# Tuning a nanobody against a diatom lipocalin

The surface this nanobody covers is made mostly of loops, with aromatic and aliphatic side chains lying among polar groups and exposed backbone. It belongs to an apolipoprotein D and lipocalin family protein from *Fistulifera solaris*.

Target sequence: MMMNGLMRPYFLLFSAALCCAPANARLFGNSCTKIETPDDFDVDKYIEKSWYIQRQQTNTYQPEDDLYCIVATYSKEGDRQWGRRAITVRNYANSGAVNGPSPNGDFKLCATPRFRFRKPAELRVAPCYVPASLGGDYWVVAFDPDYEWAIVTAGQPDQEGACSEDSSLCTLREDCKIGFLPCVGNGQGLWFFTRAQSPDPSTIDAMEAKALELGICTANMKDVVHEGCNYDGATLK

Starting nanobody: QVQLQESGGGLVQPGGSLRLSCAASGTKRILPYLGWYRQAPGKERELVASITPRDTTYYAESVEGRFTISRDNVKNTLYLQMNSLKPEDTAMYYCRDEPSGSWGQGTQVTVSS

A model of the two together, with the target as the first chain:
Amino acid sequence: MMMNGLMRPYFLLFSAALCCAPANARLFGNSCTKIETPDDFDVDKYIEKSWYIQRQQTNTYQPEDDLYCIVATYSKEGDRQWGRRAITVRNYANSGAVNGPSPNGDFKLCATPRFRFRKPAELRVAPCYVPASLGGDYWVVAFDPDYEWAIVTAGQPDQEGACSEDSSLCTLREDCKIGFLPCVGNGQGLWFFTRAQSPDPSTIDAMEAKALELGICTANMKDVVHEGCNYDGATLK
Amino acid sequence: QVQLQESGGGLVQPGGSLRLSCAASGTKRILPYLGWYRQAPGKERELVASITPRDTTYYAESVEGRFTISRDNVKNTLYLQMNSLKPEDTAMYYCRDEPSGSWGQGTQVTVSS
């Protein structure tokens, strides 16, 4: 059987082949919806409290078995990186189980705005000893007006393609039938943030709907386990 | 949990080359932020090179253009290719998993003048 990362036709398919094949490339050309970040983003409100990660894409360094008790905490430090004020980033997680090992220890990254006076929700993130220009993209692509939730990407979604070979999410989305599919992202990350440890399911549903509206496919996102977490060492605020 | 083992050090003449390896064990995940450090006798440990999840690399000024950091995610191994070696490069070389703070035991590089 032929297998590739984006073409796994041997899993259950729940919608027309257009949804779960590289339909964008075959039918209508290859363009992702370009995402614009919110101009009314206030970084001071954003970093005021910790964020619980409720859903995220997995990747080679954070597989599904490591999705436990994940919290991000941001602070403005007195020190500057490269003459600009940096935001320290503390990512807490458990590996293997609720309250399992915390592989990130005290490690901090530094987030720096890409621009001084525009696109305030577009930042770069790198280890604090690395120049900001070498950082990875960090975009807050949507947020609740009261900062109760946020959607974060690692930059512009740029991977056109079929829905995942695990097409169950395609059957949940009517847009899989229209010939332009939401882009899967750029392989570097997608996160759903909430202030609540255990938000109402309607909050998650609203975030899913918002992601779709923006042209972001959530097919590869997995739930993070928060029940029973003690967040020991997370430095919650 | 993460265990790191350096290898590939040795004695080399000025202008020579060495390739250091750092094998990671005790984890099945790819380590996202890795670095090479060195410590010369009587000096503090210093960053030599680092690599990010996106394979963006950063080098200390003293080694830029001569050293190359890379990794093999299949083997879970970090590399440092060191070319045009100078006596000033003589040090114990360590790899580090930046998030966990874990260090290897080190491998000695000696550049004899």

Residues are numbered sequentially along each chain, not by an antibody scheme. All structures and outcomes here are computed, and none has been tested at the bench. Each round makes a mutation in the template, meaning the best design so far, beginning with the starting nanobody.

## Round 1: P32->I

P32, in the binder's CDR1, rests against target Y61. With isoleucine there, the nanobody is a far poorer predicted binder. No reliable pose emerges. Isoleucine is also nonpolar, so the loss may reflect proline's compact shape or its restraint of the backbone.

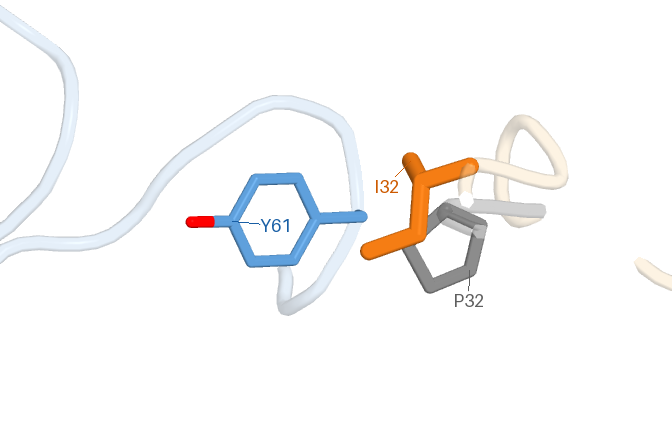
P32->I beside target Y61, with the old side chain in gray, the new one in orange and target residues in blue. These views use one predicted model apiece and draw its polar contacts as dashes; the discussion ignores those that don't recur across predictions.

## Round 2: P32->E

The same proline, next to target Y61, now becomes glutamate. The calculation strongly disfavors this and cannot place the nanobody with confidence. A flexible, charged chain is probably a poor substitute for a small ring lying against tyrosine.

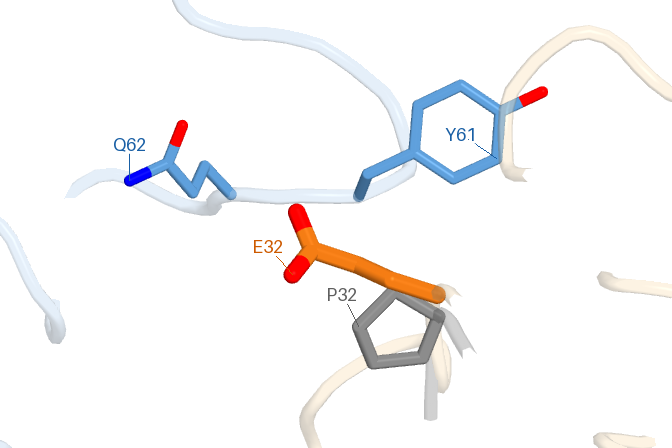
P32->E with target Y61 and Q62.

## Round 3: Y58->R

In CDR2, Y58 lies against target V130 and P131. Arginine is predicted to diminish binding sharply. There is no dependable pose to inspect, but a charge plausibly fits badly on this nonpolar patch.

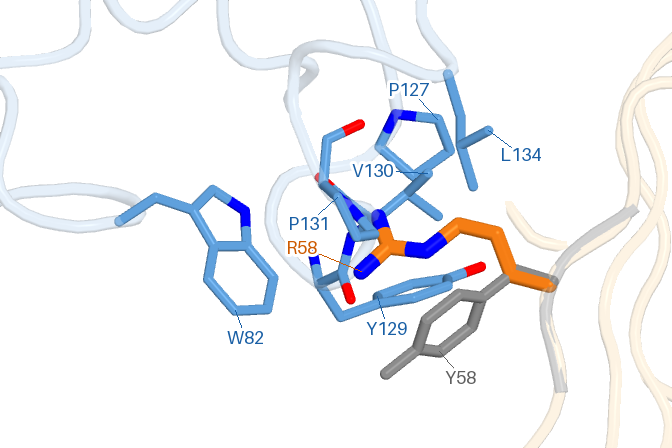
Y58->R laid onto the template's pose, near target W82, V130, P131 and L134.

## Round 4: Y33->N

Y33 of CDR1 nestles against target F107, L109 and P127. Asparagine makes a much poorer predicted binder, with no convincing placement. Its short, polar side chain probably cannot cover this hydrophobic cluster.

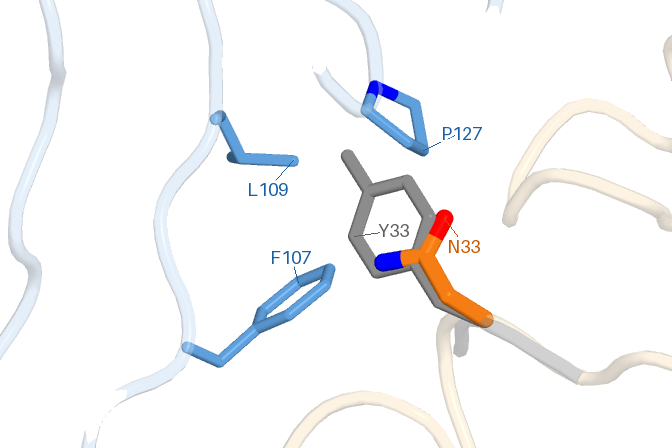
Y33->N overlaid on the template's pose, with target F107, L109 and P127.

## Round 5: Y33->H

Histidine puts a smaller ring where binder Y33 meets target F107, L109 and P127. It is disfavored by the calculation, though less severely than asparagine. The pose is again uncertain; a ring may recover part of what tyrosine provides.

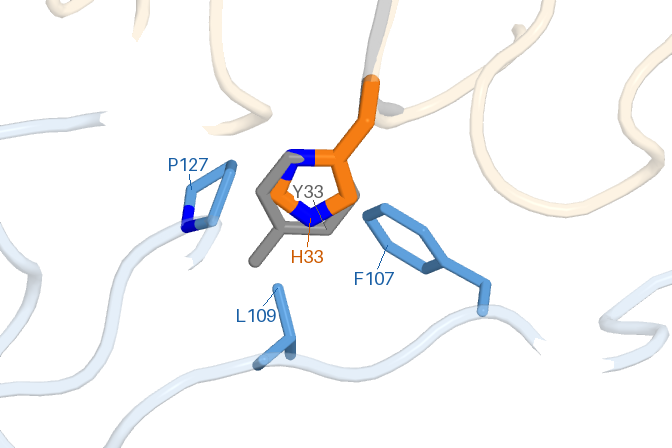
Y33->H superimposed on the template's pose, facing target F107, L109 and P127.

## Round 6: P32->Y

Tyrosine replaces the CDR1 proline that touches target Y61. The mutation is predicted to diminish binding greatly. With no trustworthy pose, there is no sign that the aromatic rings pair up, and the bulk or the loss of proline may unsettle the loop.

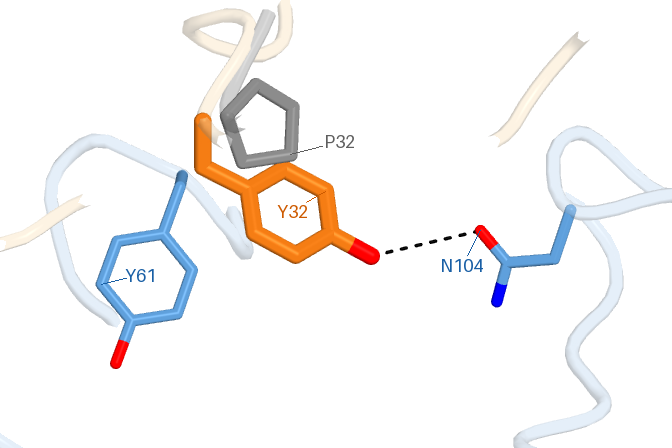
P32->Y with target Y61 and N104.

## Round 7: P99->L

P99, in CDR3, sits against target N104 and F107. Leucine here is heavily disfavored by the calculation. The binding mode is unresolved, but this proline too may shape its loop as well as touch the target.

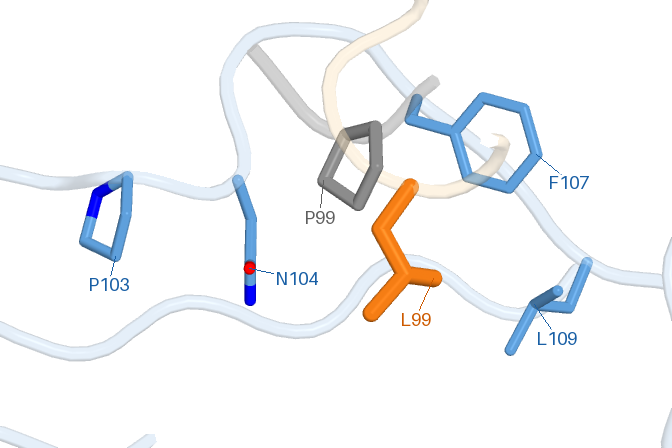
P99->L among target P103, N104, F107 and L109.

## Round 8: Y33->R

Arginine takes the place of the binder tyrosine covering target F107, L109 and P127. The result is a far poorer predicted binder that lacks a reliable pose. Arginine has ample length, but burying its charge among these residues is probably costly.

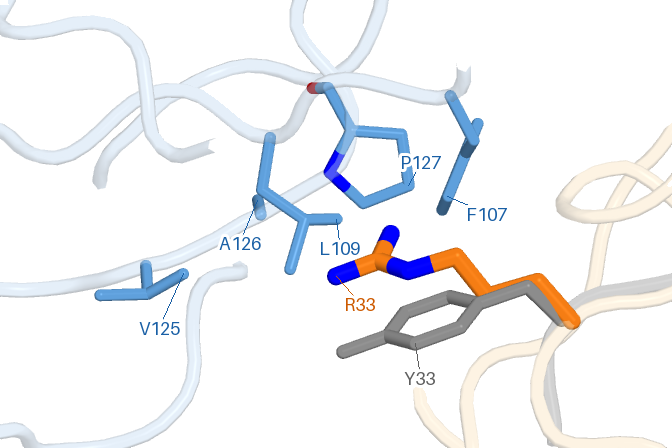
Y33->R laid onto the template's pose, with target F107, L109 and V125 through P127.

## Round 9: Y58->I

Binder Y58, in contact with target V130 and P131, becomes isoleucine. Predicted binding is about the same, and the template keeps tyrosine.

I58 touches only V130. Elsewhere, hydrogen bonds from binder E98 to target Y129 and from binder S100 to target P103 disappear. Set against the arginine result, this suggests that nonpolar character matters at position 58.

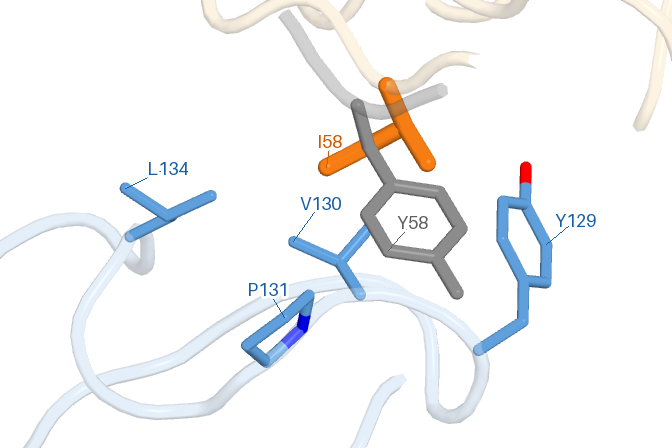
Y58->I with target Y129, V130, P131 and L134.

## Round 10: E98->D

E98 of CDR3 leans on target F107 and Y129 and hydrogen bonds to the latter. Shortening it to aspartate leaves the calculation essentially indifferent, so E98 stays. D98 no longer packs against Y129 but retains the hydrogen bond and the F107 contact, which may be enough.

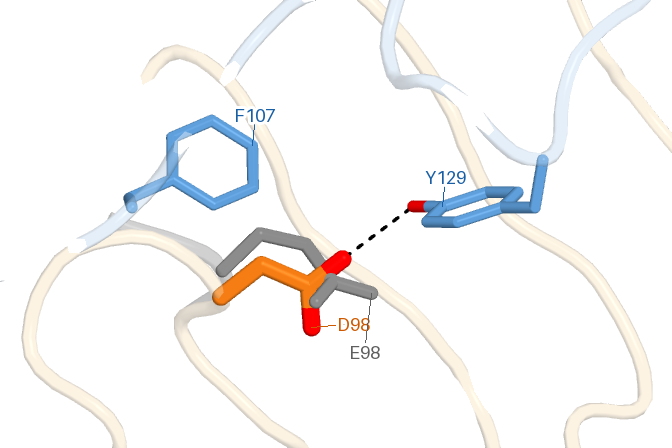
E98->D beside target F107 and Y129.

## Round 11: P32->V

Valine is close in size to binder P32, the neighbor of target Y61. The calculation disfavors it by a wide margin and finds no convincing pose. Small, branched, acidic and aromatic replacements have all fared alike, pointing to proline's backbone geometry as the likely requirement.

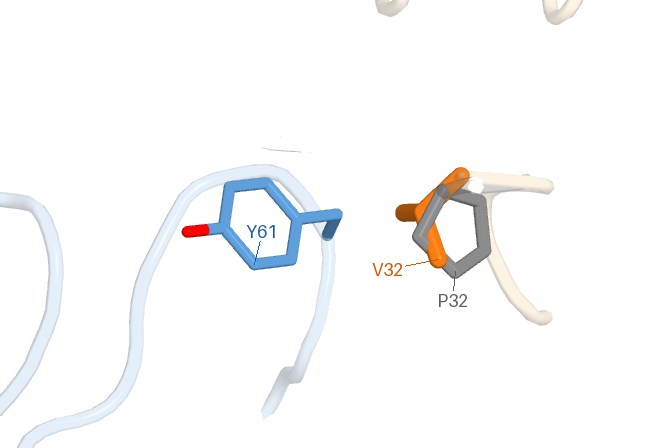
P32->V next to target Y61.

## Round 12: T56->R

T56, in CDR2, touches target L134. Arginine is predicted to boost binding, and this variant becomes the template.

R56 hydrogen bonds to the backbone of target G135, probably because its long side chain reaches a carbonyl that threonine cannot. The hydrogen bonds from binder E98 to target Y129 and from binder S100 to target P103 are lost, so neither appears essential.

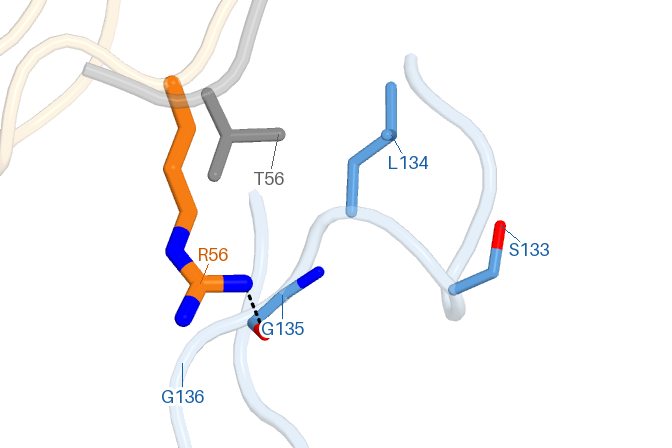
T56->R along target S133, L134, G135 and G136.

## Round 13: Y33->F

Phenylalanine removes just the hydroxyl from binder Y33, which contacts target F107, L109 and P127. This variant is a poorer predicted binder and is set aside. F33 touches the same residues, so the contacts do not explain the drop.

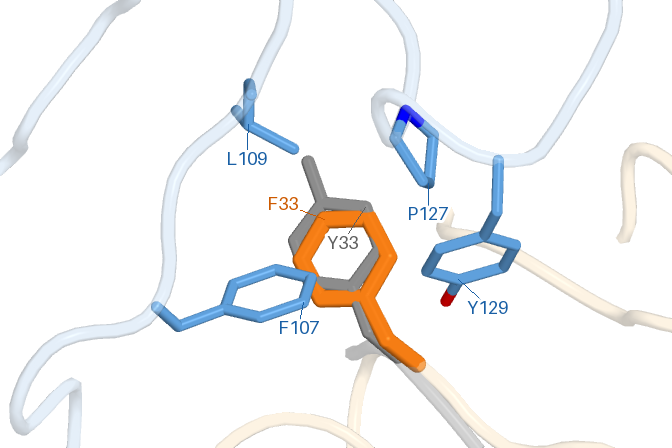
Y33->F with target F107, L109, P127 and Y129.

## Round 14: S100->T

In the current template, S100 of CDR3 only grazes target P103. Threonine makes no appreciable difference to predicted binding, and serine is retained. T100 is just as peripheral, so its added methyl probably has little to engage.

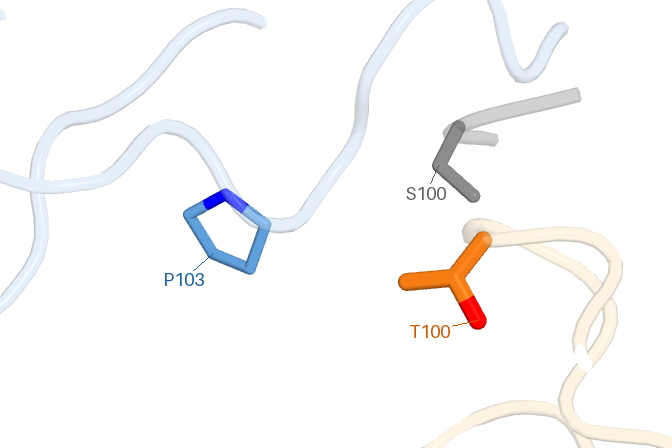
S100->T near target P103.

## Round 15: R54->Y

R54, in CDR2, lies along target Q188 and hydrogen bonds to it. Tyrosine is favored by the calculation and joins R56 in the template.

Y54 still rests on Q188 and also meets target Y61, both by packing and through a hydrogen bond from its own backbone. A broad ring may span these neighbors better than a flexible, charged chain.

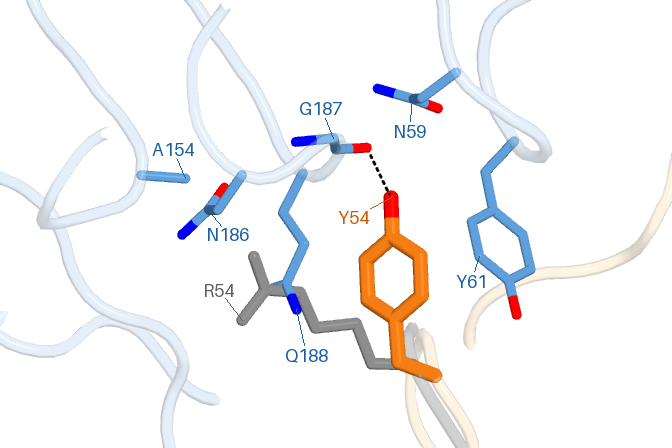
R54->Y amid target N59, Y61, A154 and N186 through Q188.

## Round 16: T52->F

T52 of CDR2 contacts target P127. Phenylalanine yields a better predicted binder and is carried forward. F52 keeps P127 and extends to target V130 and L134, likely burying nonpolar surface that the small threonine leaves uncovered.

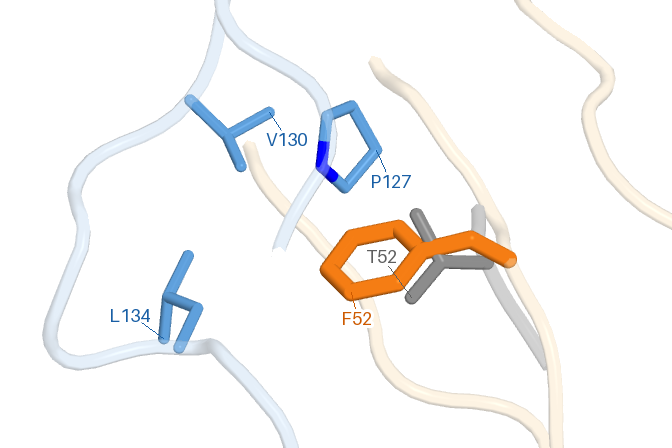
T52->F with target P127, V130 and L134.

## Round 17: Y58->V

In this template, binder Y58 touches target W82, V130, P131 and L134. Valine is predicted to diminish binding, so tyrosine remains.

V58 reaches only V130, and binder F52 loses its contact with L134. New packing of binder L47 on target Y129 and binder Y54 on target G187 apparently does not compensate. Valine may be too small for the patch, although isoleucine was tolerated in an earlier template, so size and context cannot be separated.

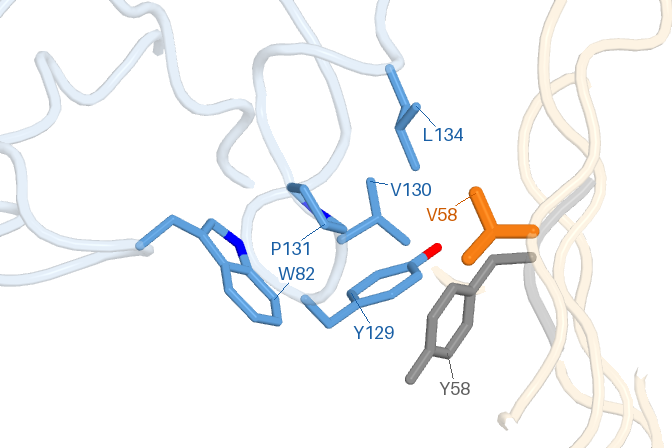
Y58->V with target W82, Y129, V130, P131 and L134.

## The resulting design

The best design is the template from round 16, carrying T52->F + R54->Y + T56->R, all in CDR2. It is a far better predicted binder than the starting nanobody, and its interface is modelled with confidence.

Final sequence: QVQLQESGGGLVQPGGSLRLSCAASGTKRILPYLGWYRQAPGKERELVASIFPYDRTYYAESVEGRFTISRDNVKNTLYLQMNSLKPEDTAMYYCRDEPSGSWGQGTQVTVSS

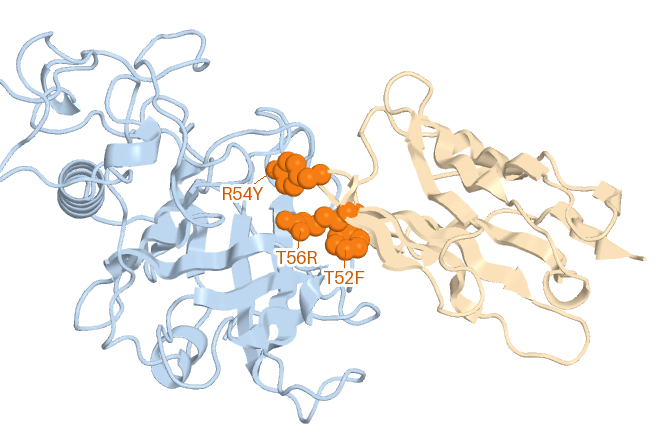
The whole final complex, with the target in pale blue, the binder in pale orange and the side chains from T52->F + R54->Y + T56->R as orange spheres.

## What this target wants from a binder

The predictions favor keeping proline at binder position 32, against target Y61, and tyrosine at 33, on target F107, L109 and P127. Every replacement tried at either site is disfavored, even phenylalanine at 33. Binder P99, against target N104 and F107, also looks worth preserving, though only leucine was tried there.

In CDR2, the calculations favor large side chains matched to their surroundings. Phenylalanine at 52 covers target P127, V130 and L134, beside a bulky, largely nonpolar residue at 58. Tyrosine at 54 spans target Y61 and Q188, and in the final model hydrogen bonds to the Q188 backbone. Arginine at 56 donates hydrogen bonds to the backbone of target L134 and G135.

Binder positions 98 and 100 tolerate conservative swaps without predicted gain. Other modelled contacts remain unprobed, including the salt bridge from binder R29 to target D66 and the packing of binder I30, P53 and framework R71 around target Y61.

The predictions argue against replacing the prolines at 32 and 99, putting arginine on the hydrophobic patches facing 33 and 58, or shrinking 58 to valine. They favor rings over this target's nonpolar surface, and added charge where it can reach exposed backbone.